# Mutating a minibinder against a UspA family protein

An exposed β-strand edge poses a double chemical problem: its backbone needs precisely aligned hydrogen-bond partners, while the nonpolar side chains around it need covering. The site here combined such an edge with a leucine-rich surface and charged residues at the rim. It belonged to a nucleotide-binding universal stress UspA family protein from Rhizobiaceae.

Target sequence: MYKHILIPTDGSELATEALEKALDLAVEMSAKATVLVVVEPLQAITLNPSGLEIAYAEYDRQVEEAAKGILADAKAAAEKRGVDVDLEKITSTNPAQVIVDVSAKHECDLIAIGSRGRSGISAFMLGSVTLKVLALTKTPVLVYR

Starting minibinder: SMAALLQAATRLAGNADGPTFVHAEEDEDDDEPSVEVRDASGTWYRAYRRGDRIVTEPAPSPSR

Co-folded model of the target and the binder:
């Protein structure tokens, strides 16, 4: 039924749980997956540049290491399951638009995105990126709470 | 079994543009999962397993 699942992740515990569930779903459906990490540049966060160059370099290094780790873990999880996976890392200030654009680029027919909250309040824990993706795309979206 | 739940939820969505499926665990953590879906008319449904069958029934909106 679904053949290509886009799985955005930020490496958080909730996103990692959603990624693993989406990979299990891909196995059940004999679908392939694209795992996407969107990195936000520090300049978009707007820090005082004076005296902060060391902090900028350390931030960039930490973000690059984190993104590499997230994608490596996703690749290992997909390989363990026998799921055909593509990996994407994109730097942008607009992660919701990137998710929609990458979905179109790879012709994904499902977007699986994590937004797990506590019982009774989980609807209020949907991230702003998830809400923006729902508003921007006609691609079916599976939200893992 | 999640694939079967999603197949049932997709049939409920019909020709809706951009259906939203919401995965939910049962009342207690680690129980069998369920899927909520909104059809083209805006009615929410819940799909879940009962024994050997997938059951679908009307549900309240997940964002109350």
């Amino acid at each position: 039924m679904y053949k290509h699942i886009l799985i955005p992740t930020d490496g958080s515990e909730l996103a990692t749980e959603a990624l693993e569930k989406a990979l299990d779903l891909a196995v059940e459906m004999s679908a392939k997956a694209t795992v996407l990490v969107v990195v936000e540049p520090l300049q978009a966060i707007t820090l005082n540049p004076s005296g902060l160059e060391i902090a900028y370099a350390e931030y960039d290094r930490q973000v690059e290491e984190a993104a590499k780790g997230i994608l490596a873990d996703a690749k290992a999880a997909a390989e363990k399951r026998g799921v055909d996976v593509d990996l994407e890392k994109i730097t942008s200030t607009n992660p919701a638009q990137v998710i929609v654009d990458v979905s179109a680029k790879h012709e994904c027919d499902l977007i699986a995105i994590g937004s797990r909250g506590r019982s009774g309040i989980s609807a209020f824990m949907l991230g702003s990126v998830t809400l923006k993706v729902l508003a921007l795309t006609k691609t079916p979206v599976l939200v893992y709470r | 079994s999640m694939a079967a739940l999603l197949q049932a939820a997709t049939r409920l969505a019909g020709n809706a543009d951009g259906p939203t499926f919401v995965h939910a665990e049962e009342d207690e953590d680690d129980d069998e999962p369920s899927v909520e879906v909104r059809d083209a008319s805006g009615t929410w449904y819940r799909a879940y397993r009962r024994g050997d069958r997938i059951v679908t029934e009307p549900a309240p909106s997940p964002s109350r």

All structures and binding changes described here were computational predictions, not observations.

The binder's first strand paired with the target's V141 and V143, and its helix lay across the target's Y2, L25 and M29. Each mutant was built from and compared with the template, meaning the best design so far. Mutations always refer to the binder.

## L6F, P19Y and F21Y

The L6F/P19Y/F21Y mutant was predicted to be a much worse binder. In the binder, helix residue L6 had rested against target Y2, L25 and M29, loop residue P19 against target P140, and strand residue F21 against target L142. The mutant could not be placed reliably, so crowding by the larger side chains was only a possible explanation.

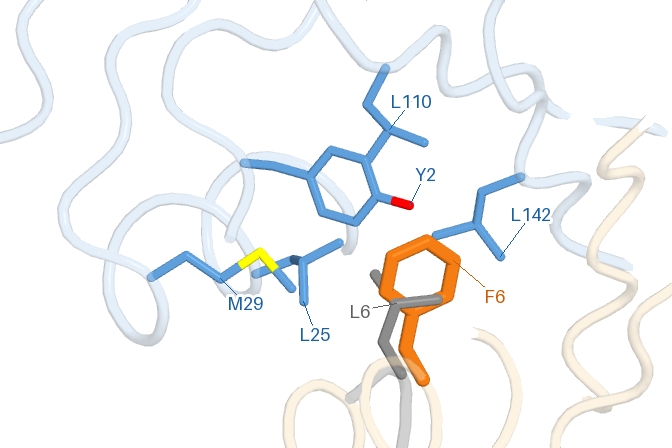
L6F near target Y2, L25 and M29, with the old side chain gray, the new one orange and target residues blue. The close-ups each come from a single predicted structure, whose polar contacts are dashed; the text counts only contacts that most of the models share.

## L6G, Q7L and S63L

The L6G/Q7L/S63L variant was predicted to lose much of its affinity, and its position on the target was uncertain. Glycine removed the binder's L6 side chain and tends to destabilize helices. The new leucines replaced binder Q7, which had touched target M1, and tail residue S63, which had grazed target R145.

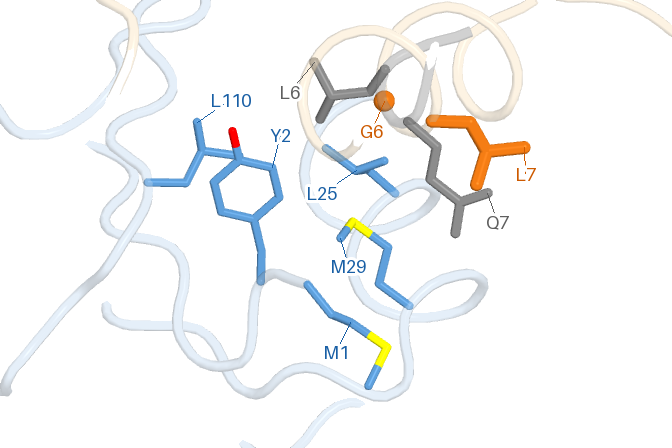
L6G and Q7L near target M1, Y2, L25 and M29.

## A3V, F21L and E25S

Together, A3V, F21L and E25S were modelled as strongly affinity-reducing. No dependable complex emerged. Valine added branching where the binder's helix met target E28 and M29, leucine removed the aromatic ring beside target L142, and serine gave up the charge that binder E25 had paired with target K21.

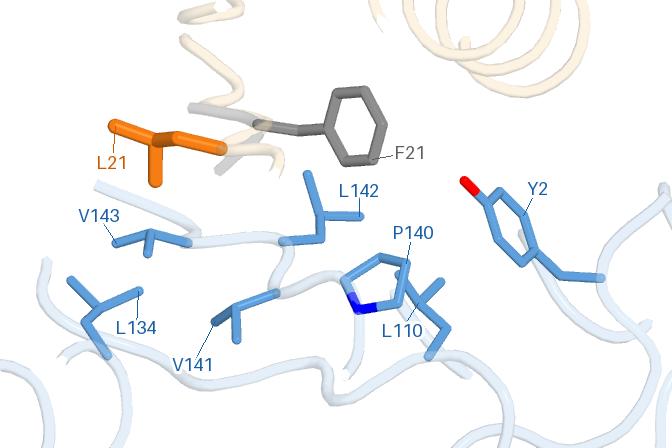
F21L near target V141, L142 and V143, laid onto the template's pose.

## M2E, D17G and F21L

With M2E, D17G and F21L, predicted affinity fell sharply, and the binding mode was unresolved. Binder M2 had covered target L25 and L142, a nonpolar setting where burying glutamate would probably be costly. Glycine could not reproduce the salt bridge from binder loop residue D17 to target K138.

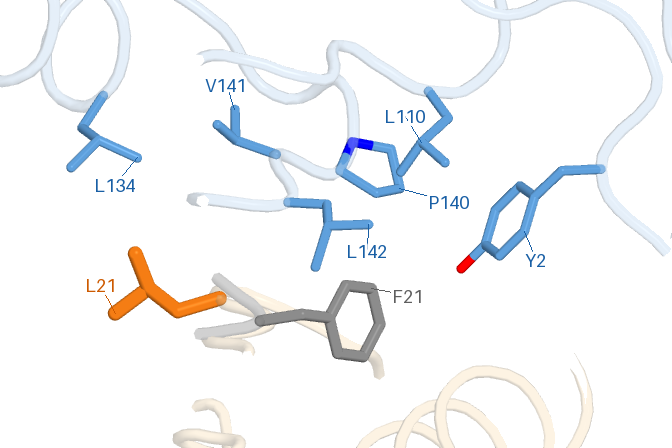
F21L near target P140, V141 and L142, superposed on the template's pose.

## Q7Y, D17N and F21M

The Q7Y/D17N/F21M mutant was expected to be a far poorer binder. Its placement was unreliable. Asparagine kept aspartate's shape without the charge that attracted target K138, and tyrosine added bulk near target M1. Methionine kept binder position 21 hydrophobic, but exchanged a rigid ring for a flexible chain.

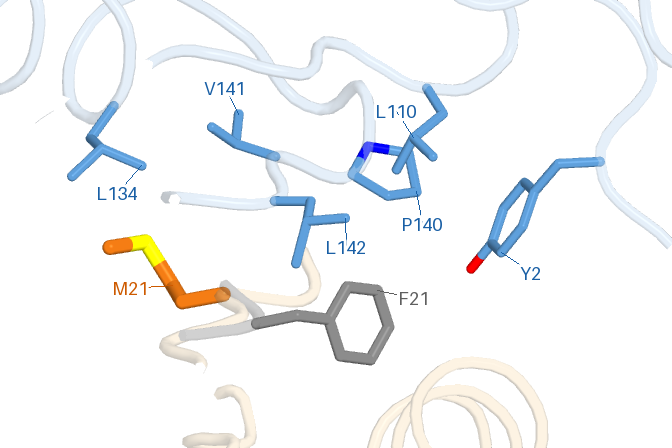
F21M near target L110 and L142, laid onto the template's pose.

## L6K, D17N and E25P

The L6K/D17N/E25P variant was computed to lose a great deal of affinity, with no trustworthy pose. It removed the acidic partners of target K138 and K21, and put a positive charge where leucine had met target L25 and M29. Either effect could have contributed.

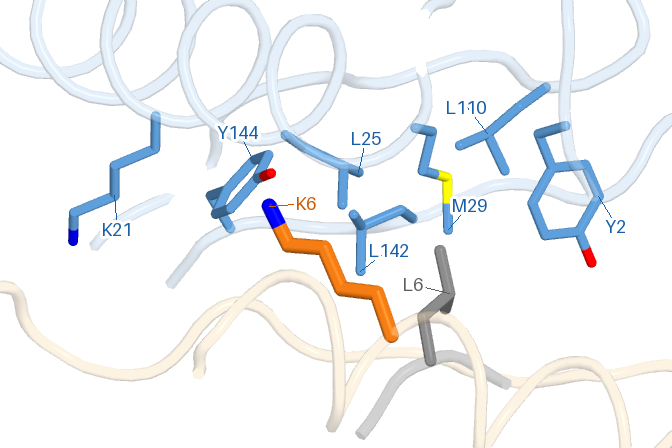
L6K near target Y2, L25 and M29, superposed on the template's pose.

## S1A, L6K and R64T

In the modelled complex, S1A, L6K and R64T made a severely affinity-reducing combination. The binder's terminal S1 and R64 had only brushed target E28 and F124. That left lysine on the helix's nonpolar face as the likeliest cause, although no reliable structure was available to check.

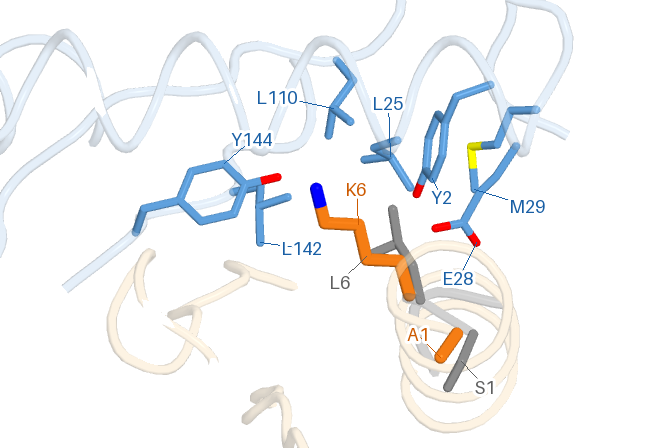
L6K and S1A near target Y2, L25 and E28, laid onto the template's pose.

## L6K, G18I and F21Y

As a result of L6K, G18I and F21Y, much predicted affinity was lost, and the pose became uncertain. Binder G18 had made a backbone hydrogen bond with target K138, and isoleucine would restrict that loop's conformations. The mutant also carried the helix lysine and added a polar hydroxyl to the ring beside target L142.

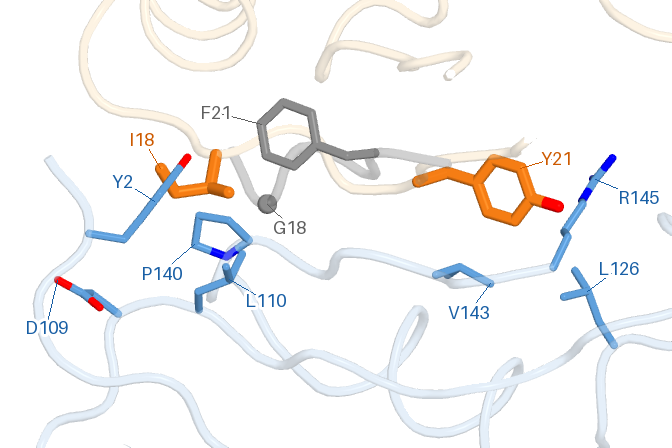
F21Y and G18I near target L110, P140 and V143, superposed on the template's pose.

## S1L, F21L and E25V

The S1L/F21L/E25V mutant was predicted to be a much weaker binder and lacked a credible pose. Binder S1 had been marginal to the interface, so the smaller side chain beside target L142 and the missing partner for target K21 were the more plausible causes.

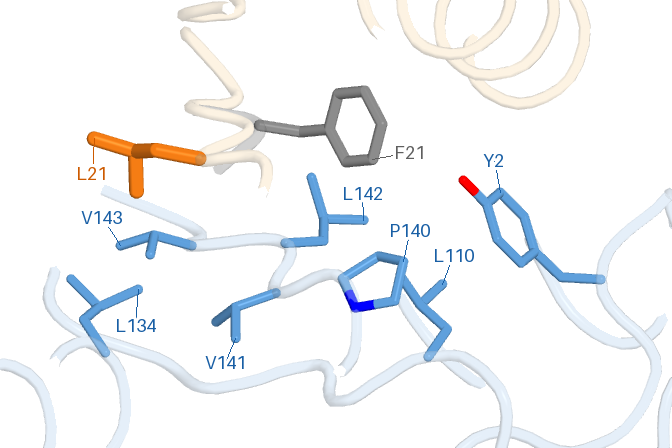
F21L near target L110, V141 and L142, laid onto the template's pose.

## A3P, D17R and F21N

The A3P/D17R/F21N variant was expected to lose affinity, though less drastically than the preceding mutants. Proline lacks the backbone NH with which binder A3 could bond to target E28, arginine would repel target K138, and asparagine is a polar neighbor for target L142. With the pose again uncertain, the milder loss went unexplained.

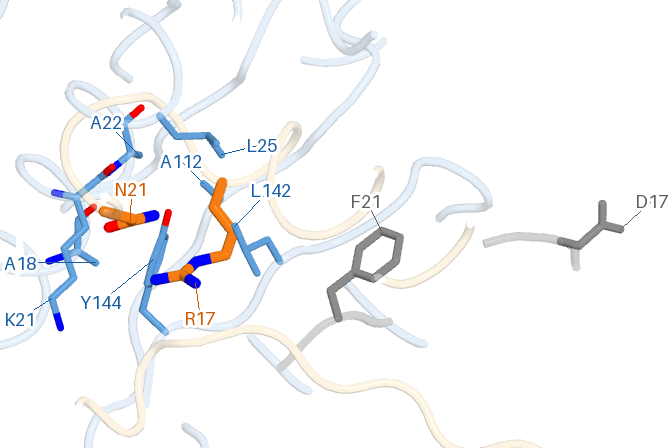
F21N and D17R with target K21, L25, L142 and Y144, superposed on the template's pose.

## M2W, A3Y and L6K

The combination of M2W, A3Y and L6K was modelled as heavily affinity-reducing, with no settled binding mode. All three sat on the helix face covering target L25 and M29. Large rings and a charge may have prevented the close fit made by methionine, alanine and leucine.

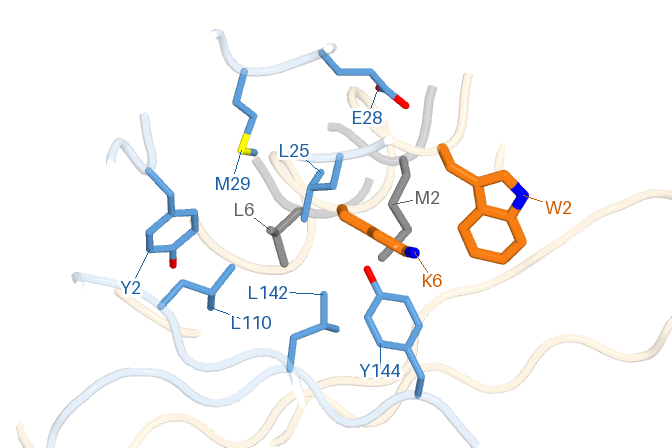
L6K and M2W near target L25, E28 and L142, laid onto the template's pose.

## L6Y, F21V and S63Y

With L6Y, F21V and S63Y, computed affinity dropped steeply, and the binder could not be positioned with confidence. Setting aside the peripheral tail mutation, the helix gained a ring and the strand lost one. Valine suits β-strands, but may have been too short to cover target L142 as phenylalanine had.

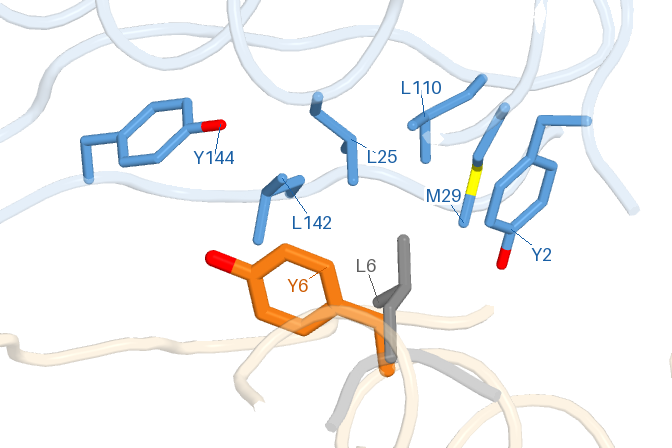
L6Y near target Y2, L25, M29 and L142.

## V22L, V35I and T43Q

The V22L/V35I/T43Q mutant was predicted to be a much better binder, and it became the template. In the binder's first strand, V22 had leaned on target R145, whereas L22 lay against target V143. Binder H23 gained a backbone hydrogen bond to target R145, although binder L6 lost contact with target M29.

In the second strand, binder I35 just reached target L142, where valine had made no steady contact. Binder position 43, in the third strand, stayed clear of the target. Slightly larger hydrophobic side chains may have improved the fit along the paired strands, but no mutation was tested alone.

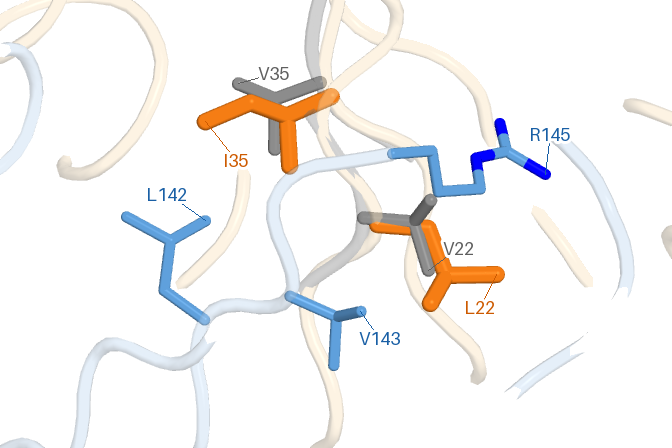
V22L and V35I near target L142, V143 and R145.

## F21P, E25V and S63L

The F21P/E25V/S63L variant was predicted to lose much of the new template's affinity and had no reliable pose. Binder F21 had hydrogen-bonded through its backbone to target V141 and V143, and proline, lacking an NH, could not fully maintain that pairing. Valine also removed the charge facing target K21, while the tail serine had only skimmed target F124.

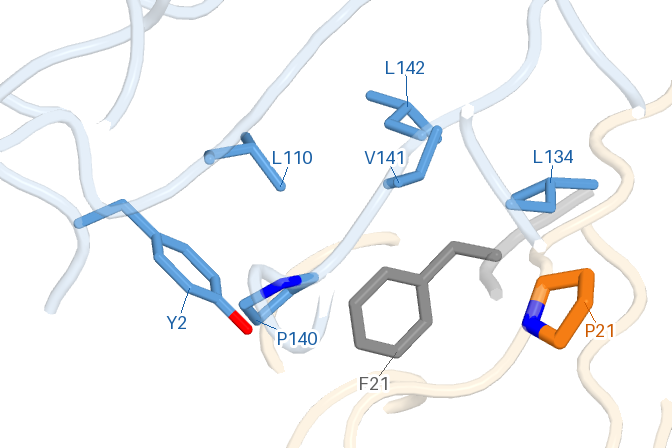
F21P near target P140, V141 and L142, superposed on the template's pose.

## M2I, L6I and L22I

For the modelled complex, M2I, L6I and L22I were strongly affinity-reducing. Binder I2 left target L25 and L142 and only grazed Y144, while binder I6 kept target Y2 and L25 and added M29 and L142.

Binder I22 took on the backbone bonds to target V141 and V143 that binder F21 had made in the template, and binder D17 lost its salt bridge to target K138. This suggested that the strand had slipped out of register. Isoleucine branches next to the backbone, so even these conservative mutations changed shape appreciably.

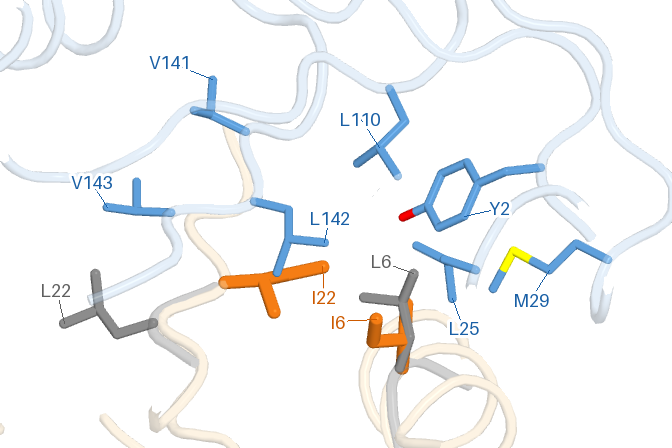
L6I and L22I near target L25, V141, L142 and V143.

## Q7I, D17Y and F21E

As a result of Q7I, D17Y and F21E, predicted affinity fell greatly, and the binder adopted a different pose. Binder I7 touched target M29 as well as M1, but Y17 had no steady partner. Binder E21 gave up the strand pairing and target L142 for target L134, perhaps because a charge was poorly tolerated in the original nonpolar setting.

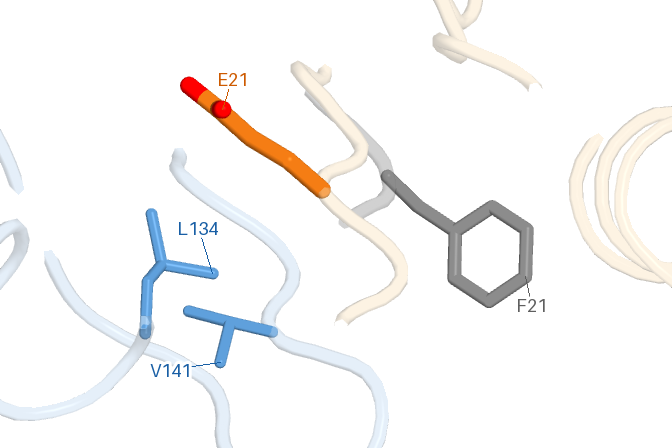
F21E near target L134 and V141, with the old binder laid onto the new pose.

## L6A, L22A and E25Y

The L6A/L22A/E25Y mutant was expected to be a far worse binder, and its placement was unresolved. The alanines trimmed side chains that had covered target Y2, L25 and V143, probably leaving gaps at both helix and strand. Tyrosine could not supply the salt bridge to target K21.

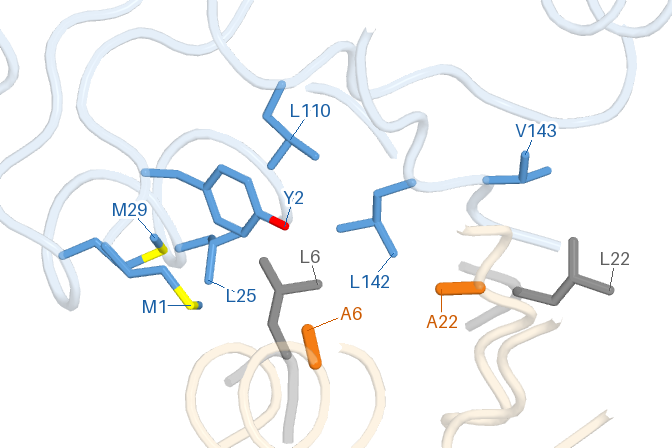
L22A and L6A near target Y2, L25 and V143, laid onto the template's pose.

## M2D, L22A and E25L

The M2D/L22A/E25L variant was predicted to lose affinity, though not severely. Binder D2 lost target L142 and only brushed K21, L25 and E28. Binder A22 touched target R145 instead of V143, and binder H23 lost its backbone bond to target R145.

The binder's new L25 traded the salt bridge for contact with target L14, E17, K21, Y144 and R145, including a backbone bond to the last. This may have partly offset the losses elsewhere.

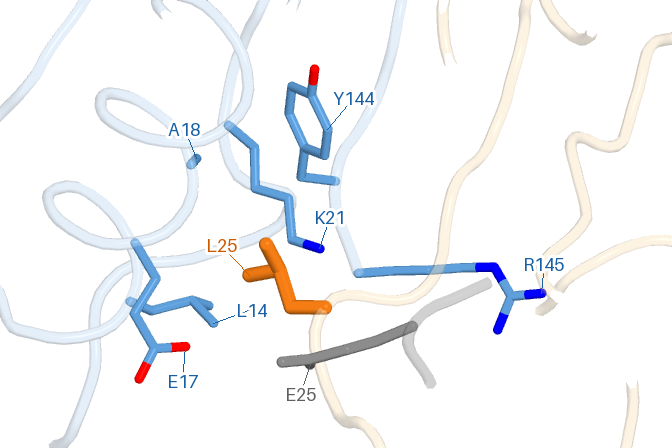
E25L near target L14, E17, K21, Y144 and R145.

## E36D, P62A and R64I

Together, E36D, P62A and R64I were modelled as affinity-enhancing, and this mutant became the template. In the binder's second strand, the shorter D36 lost the salt bridge that E36 had made with target R145. The backbone bond from binder H23 to that arginine also dropped out in this comparison.

In the binder's tail, position 62 made no steady contact before or after, and I64 lightly touched target L131 and L134, where R64 had grazed F124. Isoleucine suits those leucines, but such faint contacts did not explain the gain.

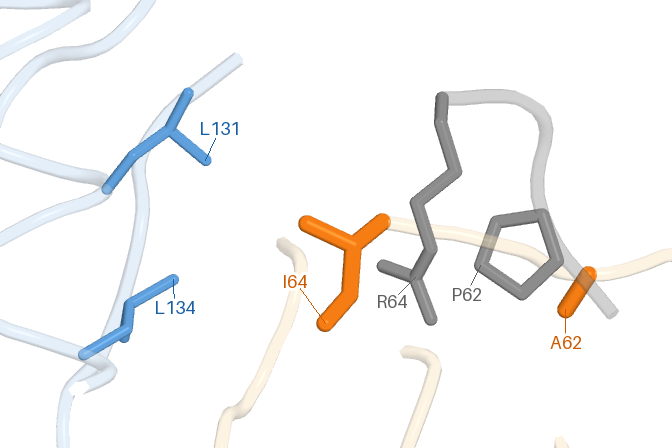
R64I and P62A near target L131 and L134, with the old binder laid onto the new pose.

## The resulting design

The best design carried V22L, V35I, E36D, T43Q, P62A and R64I. It was predicted to bind far better than the start, with a confidently modelled interface.

Final sequence: SMAALLQAATRLAGNADGPTFLHAEEDEDDDEPSIDVRDASGQWYRAYRRGDRIVTEPAPSASI

Its final model did include the bond from binder H23 to target R145, so the apparent loss of that bond was doubtful.

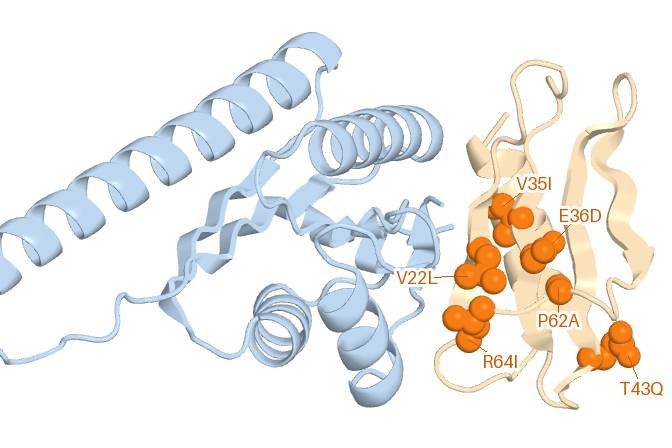
The final complex, with the target pale blue, the binder pale orange and side chains that differ from the start as orange spheres.

## What this target wants from a binder

The predictions favored a strand held in register along the target's V141, V143 and R145 by the backbone of binder P19, F21 and H23. They favored phenylalanine at binder position 21 against target L142, and leucine at 22 against target V143. On the helix, they favored the binder's nonpolar M2 and L6 over target Y2, L25 and L142, with a small A3 beside target E28. At the rim, the favored designs kept acidic D17 and E25 opposite target K138 and K21.

Every mutant that replaced binder M2, L6, D17, F21 or E25 had lower predicted affinity, although mutations came in threes and individual effects remained inferences. The predictions argued against charges on the nonpolar face, proline in the paired strand, and shrinking or reshaping the central hydrophobic side chains. They favored keeping those anchors and making modest changes around them.